Shaping a minibinder against a restriction enzyme R protein domain

We begin with a helical minibinder of 63 residues, whose second and third helices lie across a helix of the target and the strands and loops beside it. The target is a Type I restriction enzyme R protein N-terminal domain-containing protein from Alphaproteobacteria. Every structure here, and every verdict on binding, is computed rather than measured.

Here is the target: MNRDQLDEIVRKCLQELYNQDGQILAQDIGEQAICGRLAMLMAPMFPLYSVDIEYNRKGLGLEPKDIEMPDENGVLTTGRVLPDIIVHERGHNLRNLLVIEVKKSTNPIGDEHDHAKLRALCWQLRYRNGLFLRLSTGPEAELGLVQHEWFEGPVFEAP

And here is the starting binder: MSLLEKMQAGLFTGEDAKGLAKYIAKEYEKLNKESLVRFARKILKSYGISEKDIEKVVSFIKQ

A model of the two together, with the target as the first chain:
């Protein structure tokens, strides 16, 4: 599955999210609840994969997900991660298709940490595609205000 | 031909190693050199790259 196919699927799921759950989004419901709704819409679009939220295991399910991220001094520190939404095959790391980090537009915190987390997930845990979603929530919520940014692993792996 | 394909075919040159070193250093420009070297070894090994080719890349990172 290529990036254009992923982008089309995600856009369709976002359209359906705003069509079905517009009231919840306007009420600025918690990010975890929104991630659950989005994952439910995504699951049938990926029949060959599992779509999971806050999944903290890798491999045969015996190892936590850890990544290294730079601290303020340029030193790598290891941290346990909980990706918001993943599209993968449980039990091994060969089919990590997509990882999504979600943030509400009403969250005042900047995106820099989420971008670094997605880059690390793609490079270190081999998610082929990373997606940052800043979802439009609150009284002015609408699909056209959703912001997104794609991430990928190192280019030396691509065909 | 990707860099992984060049490595597998025995076609990975010193210029390829230099280019890959610059790419890694740019993507992780916030790391100090010691952390960058350690990270480069770890990540390249995780992608199945040979120790010989890894050390070529790392030598350019240290320069």
């Amino acid at each position: 599955m290529n990036r254009d196919q992923l982008d089309e699927i995600v856009r369709k799921c976002l359209q359906e999210l705003y069509n079905q759950d517009g009231q919840i989004l306007a009420q600025d419901i918690g990010e975890q609840a929104i991630c659950g709704r989005l994952a439910m819409l995504m699951a049938p679009m990926f029949p060959l994969y599992s779509v999971d939220i806050e999944y903290n295991r890798k491999g045969l399910g015996l190892e936590p997900k850890d990544i290294e991220m730079p601290d303020e001094n340029g030193v790598l520190t290891t941290g346990r991660v909980l990706p918001d939404i993943i599209v993968h095959e449980r039990g091994h790391n060969l089919r990590n298709l997509l990882v999504i980090e979600v943030k509400k537009s009403t969250n005042p915190i900047g995106d820099e940490h989420d971008h670094a987390k997605l880059r690390a997930l793609c490079w270190q845990l081999r998610y082929r595609n990373g997606l940052f979603l800043r979802l439009s929530t609150g009284p002015e919520a609408e699909l056209g205000l959703v912001q997104h940014e794609w991430f990928e692993g190192p280019v030396f792996e691509a065909p | 031909m990707s860099l992984l394909e060049k490595m597998q075919a025995g076609l990975f040159t010193g210029e390829d190693a230099k280019g890959l070193a610059k790419y890694i250093a740019k993507e992780y420009e916030k790391l100090n050199k010691e952390s960058l070297v350690r990270f480069a070894r770890k990540i390249l090994k995780s992608y199945g790259i040979s120790e010989k080719d890894i050390e070529k890349v790392v030598s350019f990172i240290k320069q």

In what follows, residues numbered 68 and above are the target's, and lower numbers are the binder's. At the center of the site is the target's W123, surrounded by Y23, I24, E27 and Y28 from the binder's second helix and F39, I43 and Y47 from its third. On one side, several binder leucines cover F156. On the other, the loop carrying L31 and N32 meets the target's strands, and nearby R38 and K42 form salt bridges with E68. Each variant is built on, and compared with, the best design so far, which we call the template.

Our first variant combines E27M and L31F, and its predicted engagement of the target intensifies. In the second helix, methionine keeps the glutamate's contact with W123 and adds R119. In the loop, phenylalanine lies against P70 and L76, as leucine did, and also reaches M69. Neighboring residues gain contacts with the strands, although R38 loses its salt bridge and F39 leaves W123. Broader nonpolar packing plausibly explains the gain, but we cannot divide the credit. Both replacements enter the template.

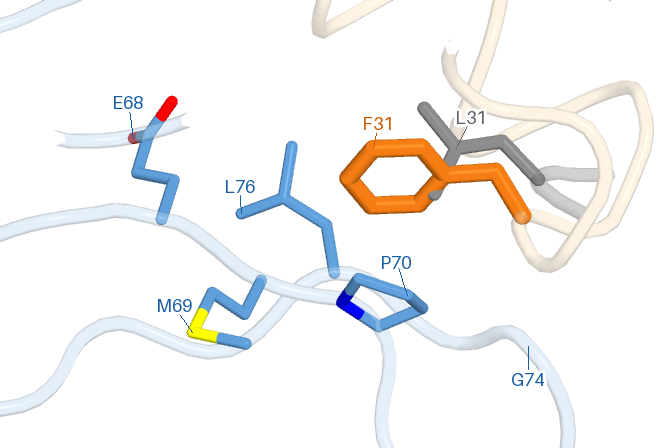
L31F beside the target's M69, P70 and L76, with the old side chain in gray, the new one in orange and target residues in blue. Only one of the repeated predictions is pictured each time, with dashes for its possible hydrogen bonds; the text goes by what most predictions agree on, which may be fewer bonds.

As a variant of this template, F31D with I49Y is predicted to be a far weaker binder. It has no reliable placement on the target, so there are no new contacts to inspect. Aspartate probably suits the nonpolar patch of M69, P70 and L76 poorly, though tyrosine could also disturb the loop where I49 meets F156. We keep the template, as we do whenever a variant falls short.

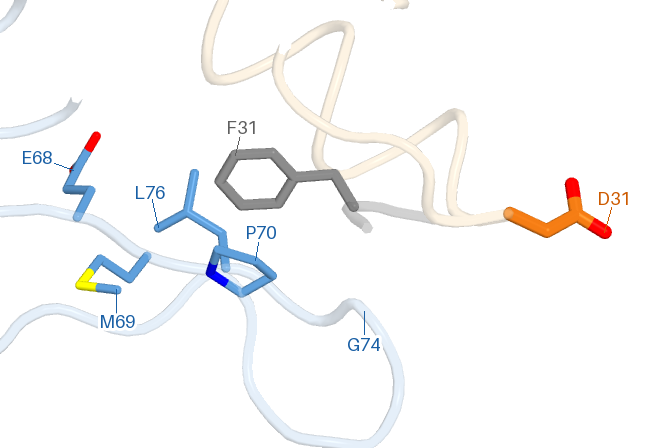
F31D near the target's M69, P70 and L76, with the variant laid onto the template's pose.

Introducing F31M and N32Q should, by prediction, lower binding sharply. No convincing complex emerges. Methionine is nonpolar but lacks the flat ring of F31. N32 makes a hydrogen bond to G74, backbone to backbone, and although glutamine could do the same, a different side chain may reshape the loop.

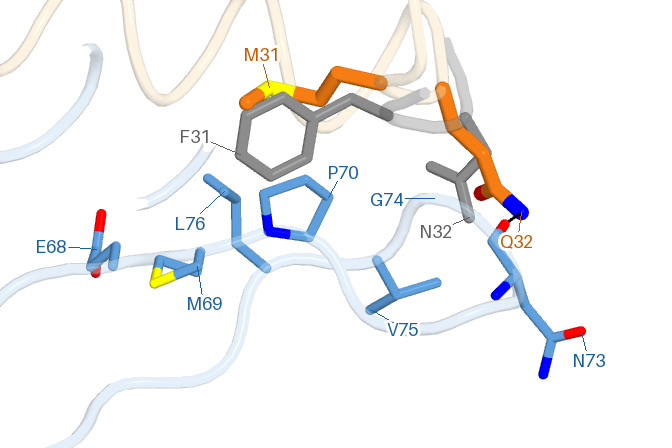
F31M and N32Q beside the target's M69, P70, G74 and L76.

K42R with S46L, in the binder's third helix, is expected to raise affinity. Arginine preserves lysine's packing and salt bridge with E68. Position 46 trades a backbone hydrogen bond with R126 for leucine packing against Q124. Leucine also favors a helix more than serine does, and arginine offers a carboxylate more hydrogen bond donors, so either could contribute. Both are carried forward.

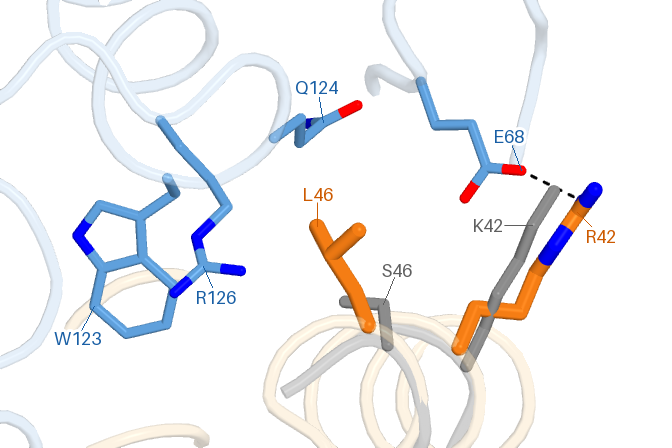
K42R and S46L with the target's E68, Q124 and R126.

With L11N and Y47M, modelled engagement wanes steeply, and the binder finds no settled position. L11, in the first helix, has no lasting target contact, though it may support the fold. Y47 makes a hydrogen bond to the backbone of W123 and rests against R126, P154, F156 and E157. Methionine has neither its hydroxyl nor its ring, making that replacement the likelier cause.

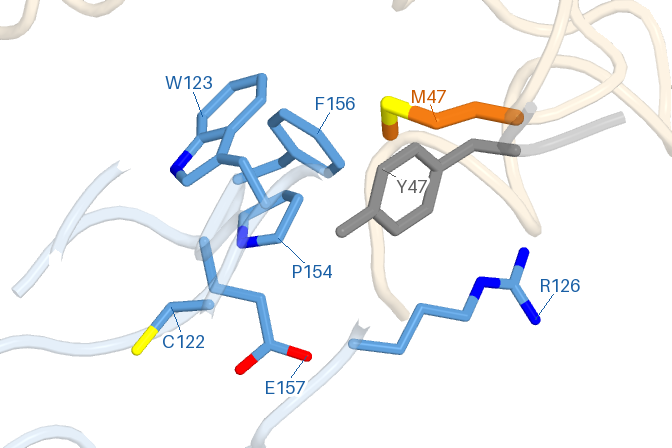
Y47M among the target's W123, R126, P154 and F156.

The K30Q and F39W variant is computed to be a much weaker binder, with no dependable pose. Glutamine removes the charge behind a salt bridge from K30 to E112, and may alter its contact with P70. Tryptophan may be too bulky for the place F39 occupies against E68 and Q124.

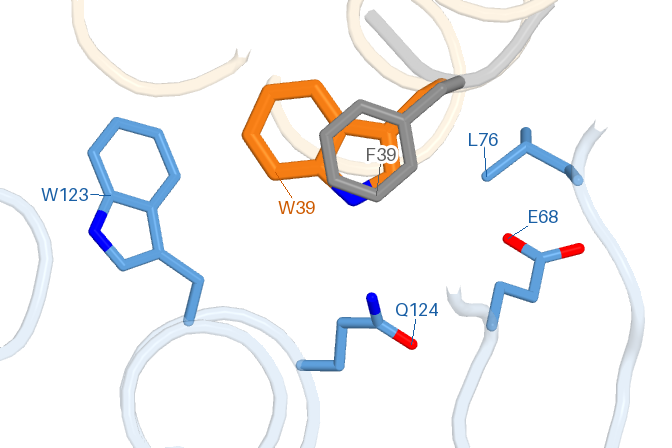
F39W near the target's E68, L76 and Q124.

Introducing S2K and I43N is predicted to lower binding greatly, leaving the arrangement of the complex uncertain. S2, near the start of the chain, only grazes F156 and E157, whereas I43 sits against W123 and Q124. A polar amide is probably costly in that central position.

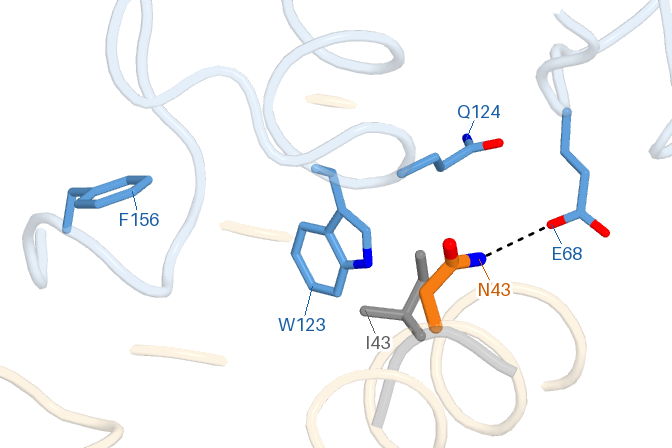
I43N facing the target's W123 and Q124.

F39T with I43V is expected to reduce affinity substantially. Here we do have a pose. Threonine makes a hydrogen bond to E68 in place of the ring's packing on E68 and Q124, while valine still touches W123 and Q124. Farther away, L3 gains a backbone hydrogen bond with F156, but L4 and L20 come off that residue and Y23 leaves P154. The new hydrogen bonds apparently do not repay the lost packing.

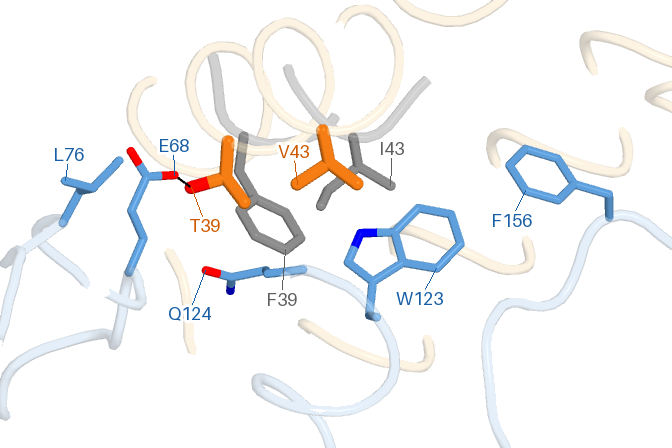
F39T and I43V with the target's E68, W123 and Q124.

For L20D with I49S, predicted engagement falls away markedly, and no clear binding mode remains. L20, in the second helix, lies against F156, which I49 just brushes. Making both polar likely weakens that hydrophobic patch, and perhaps the binder's own core.

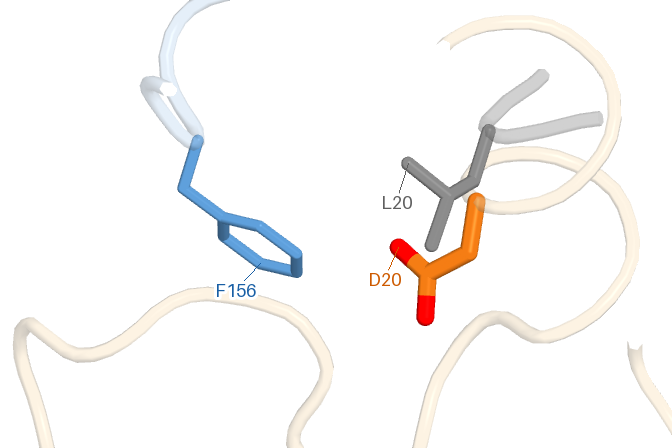
L20D beside the target's F156.

Carrying Y23V and R42H, the next variant is modelled as a far poorer binder and cannot be placed with confidence. Y23 touches W123, P154 and V155 and makes a hydrogen bond to the V155 backbone, a reach valine lacks. Histidine, shorter than arginine and mostly neutral, is unlikely to maintain the salt bridge with E68.

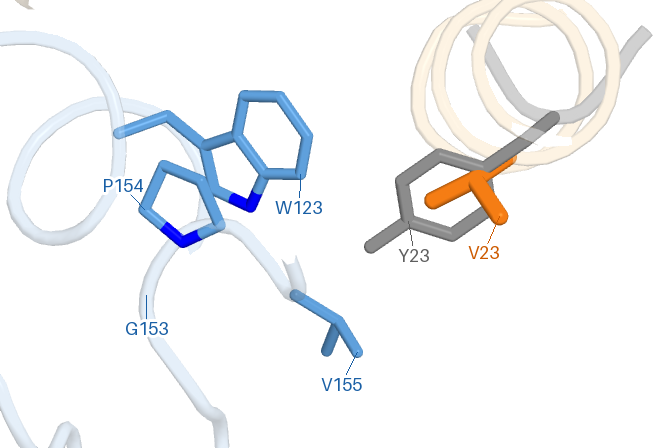
Y23V near the target's W123, P154 and V155.

Introducing I43M and Y47Q brings a large drop in computed binding, with no trustworthy pose. Both positions touch W123 in the template. Flexible methionine may fit less snugly than branched isoleucine, and glutamine, though it can form hydrogen bonds, offers no aromatic face to P154 and F156.

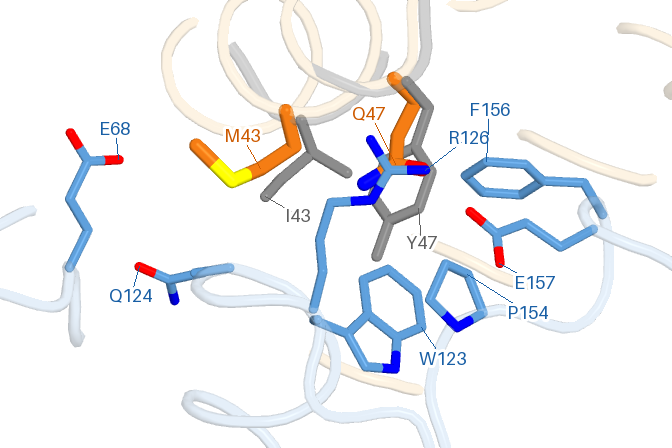
Y47Q and I43M near the target's W123, Q124 and P154, with the variant laid onto the template's pose.

M27R with N32F is expected to lower affinity severely. The complex is left unresolved, so we reason from the template. Arginine would put a positive charge where M27 meets W123 and the likewise positive R119. Phenylalanine might crowd the loop's close approach to G74.

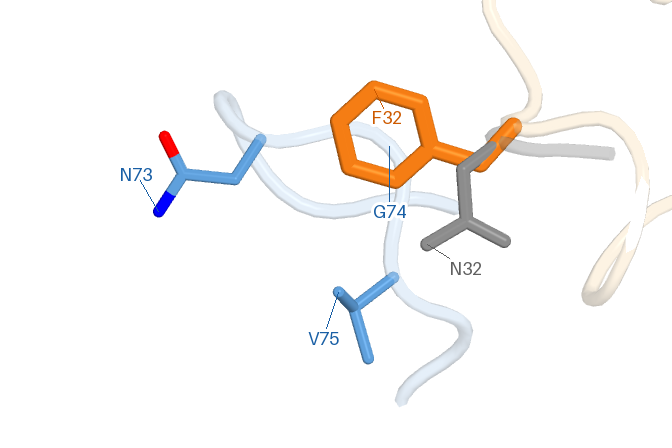
N32F beside the target's N73, G74 and V75.

Engagement by the K30E and Y47H variant is predicted to weaken drastically, and its position on the target is unclear. Reversing the charge at position 30 could turn attraction to E112 into repulsion. Histidine's smaller ring may not span the distance to the W123 backbone as tyrosine does.

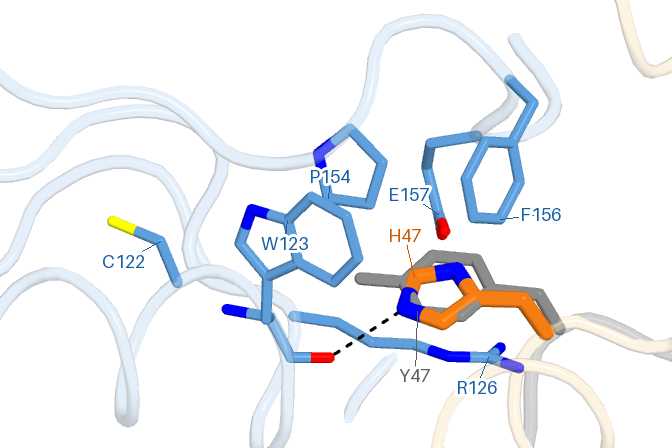
Y47H among the target's W123, R126 and P154.

With Y23W and Y47F, the template becomes a far weaker binder in the prediction, without a well-defined pose. Both positions stay aromatic, but both lose a hydroxyl, which suggests that the tyrosines' hydrogen bonds to the V155 and W123 backbones matter. Tryptophan's extra bulk is another possible explanation.

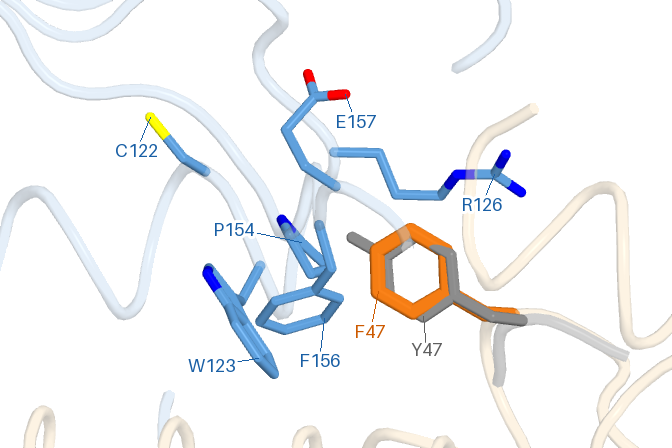
Y47F with the target's W123, R126, P154 and F156.

Introducing D16N and K26I is predicted to raise binding. Neither of these second-helix positions had a steady contact before. Now N16 lies against W123 and P154 and makes a hydrogen bond to the V155 backbone, while I26 meets R119. The binder shifts as well: Y23 leaves P154 to touch R119 and form a hydrogen bond with Q124, E15 reaches V155, and L4 and L20 release F156. An amide can donate a hydrogen bond where aspartate cannot, and isoleucine removes a positive charge near R119, so either may drive the gain. Both join the template.

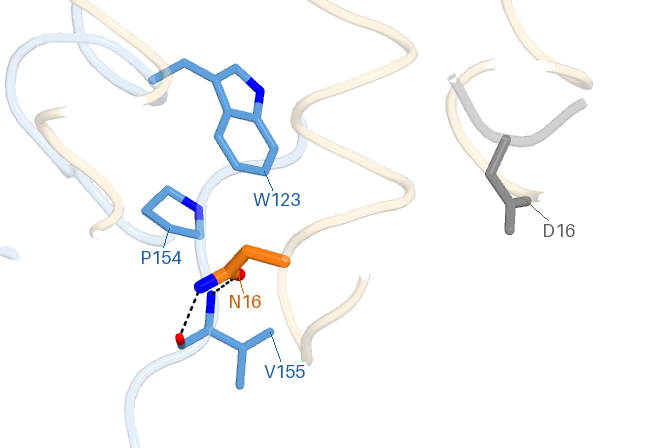
D16N beside the target's W123, P154 and V155, with the old binder laid onto the new pose.

F31L with F39R is expected to cut affinity heavily, and yields no credible pose. In this template, F31 covers M69, P70, V75 and L76, more than leucine is likely to manage. Arginine at 39 might seem a natural partner for E68, but it gives up the ring that lies against E68 and Q124, and adds charge close to the binder's R38 and R42.

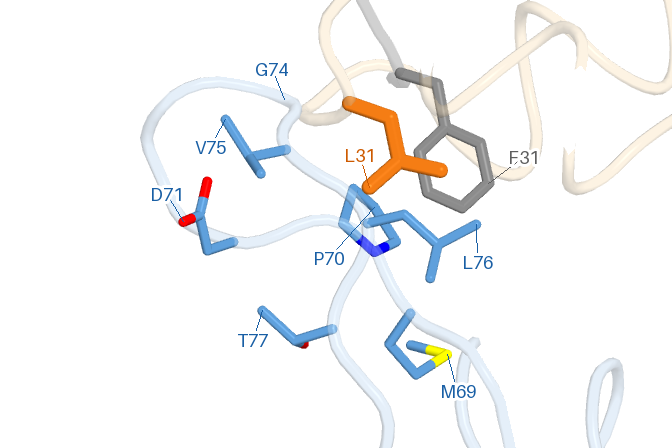
F31L near the target's M69, P70, V75 and L76, with the variant laid onto the template's pose.

With T13S and I43Q, computed engagement declines a long way. Loop position 13 has no steady contact before or after, and glutamine touches Q124 as isoleucine did. M27 and K30 lose P70 and E15 loses V155, while M27 and F39 gain L76 and N32 gains V75. These exchanges do not clearly explain so large a loss, though burying a polar group at 43 might.

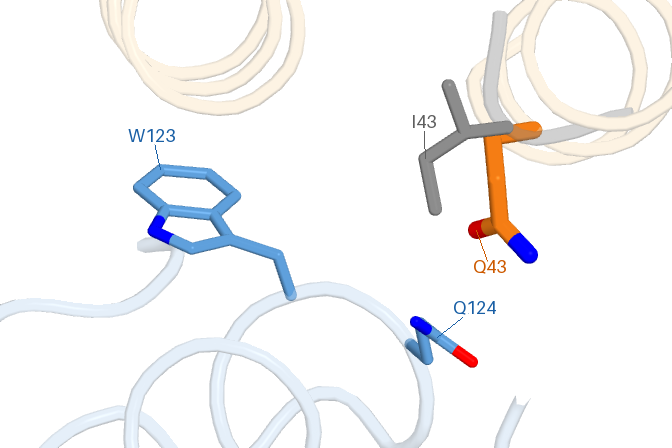
I43Q facing the target's W123 and Q124.

As a variant of the template, I43Q with Y47M is a much weaker predicted binder, lacking any assured placement. It puts a polar side chain where I43 meets Q124, and removes the tyrosine that rests on W123 and P154 and bonds to the W123 backbone. Both changes probably loosen the third helix's hold.

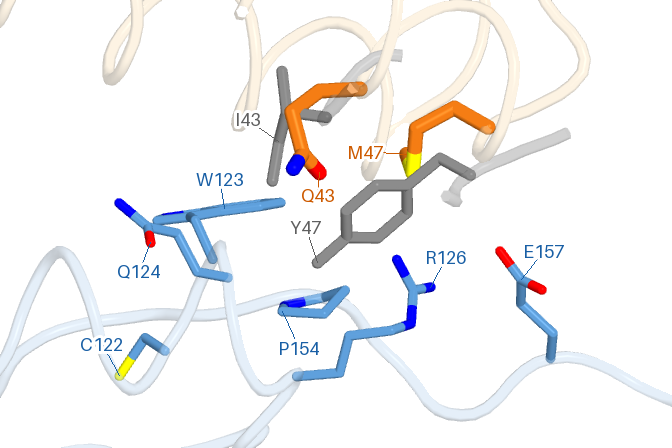
Y47M and I43Q with the target's W123, Q124 and P154.

The best design overall therefore carries D16N, K26I, E27M, L31F, K42R and S46L. Its interface is confidently modelled, and it is predicted to bind far better than the starting design.

Here is its sequence: MSLLEKMQAGLFTGENAKGLAKYIAIMYEKFNKESLVRFARRILKLYGISEKDIEKVVSFIKQ

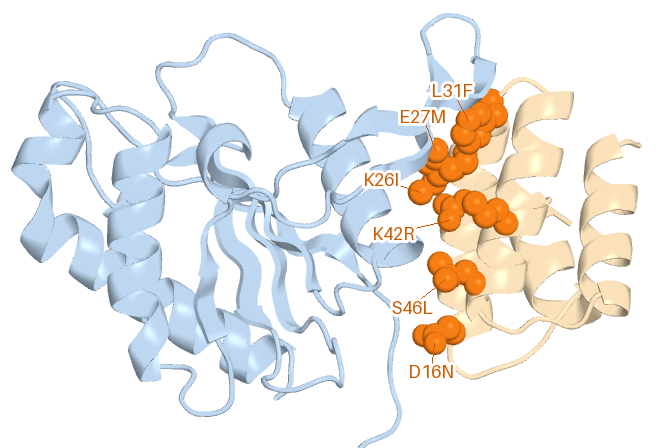
The whole final complex, with the target in pale blue, the binder in pale orange and side chains that differ from the start as orange spheres.

So what does this target want? Because the replacements came in pairs, our reading of each position is an inference. Around the target's W123 and Q124, the predictions favor tyrosines at binder positions 23 and 47, which combine packing with hydrogen bonds, supported by leucine at 20, phenylalanine at 39, isoleucine at 43 and leucine at 46. Along the strands, they favor phenylalanine at 31 over the nonpolar patch, methionine at 27, which ends up against P70, asparagine at 32 beside G74, and arginine at 42 to pair with E68. They also favor a neutral amide at 16 for the V155 backbone and a nonpolar side chain at 26 beside R119.

What the predictions disfavor is putting charged or polar groups at the hydrophobic positions, resizing the rings at 31 and 39, and exchanging those two tyrosines, even for other aromatics. The favored designs keep the central side chains and add contacts around them.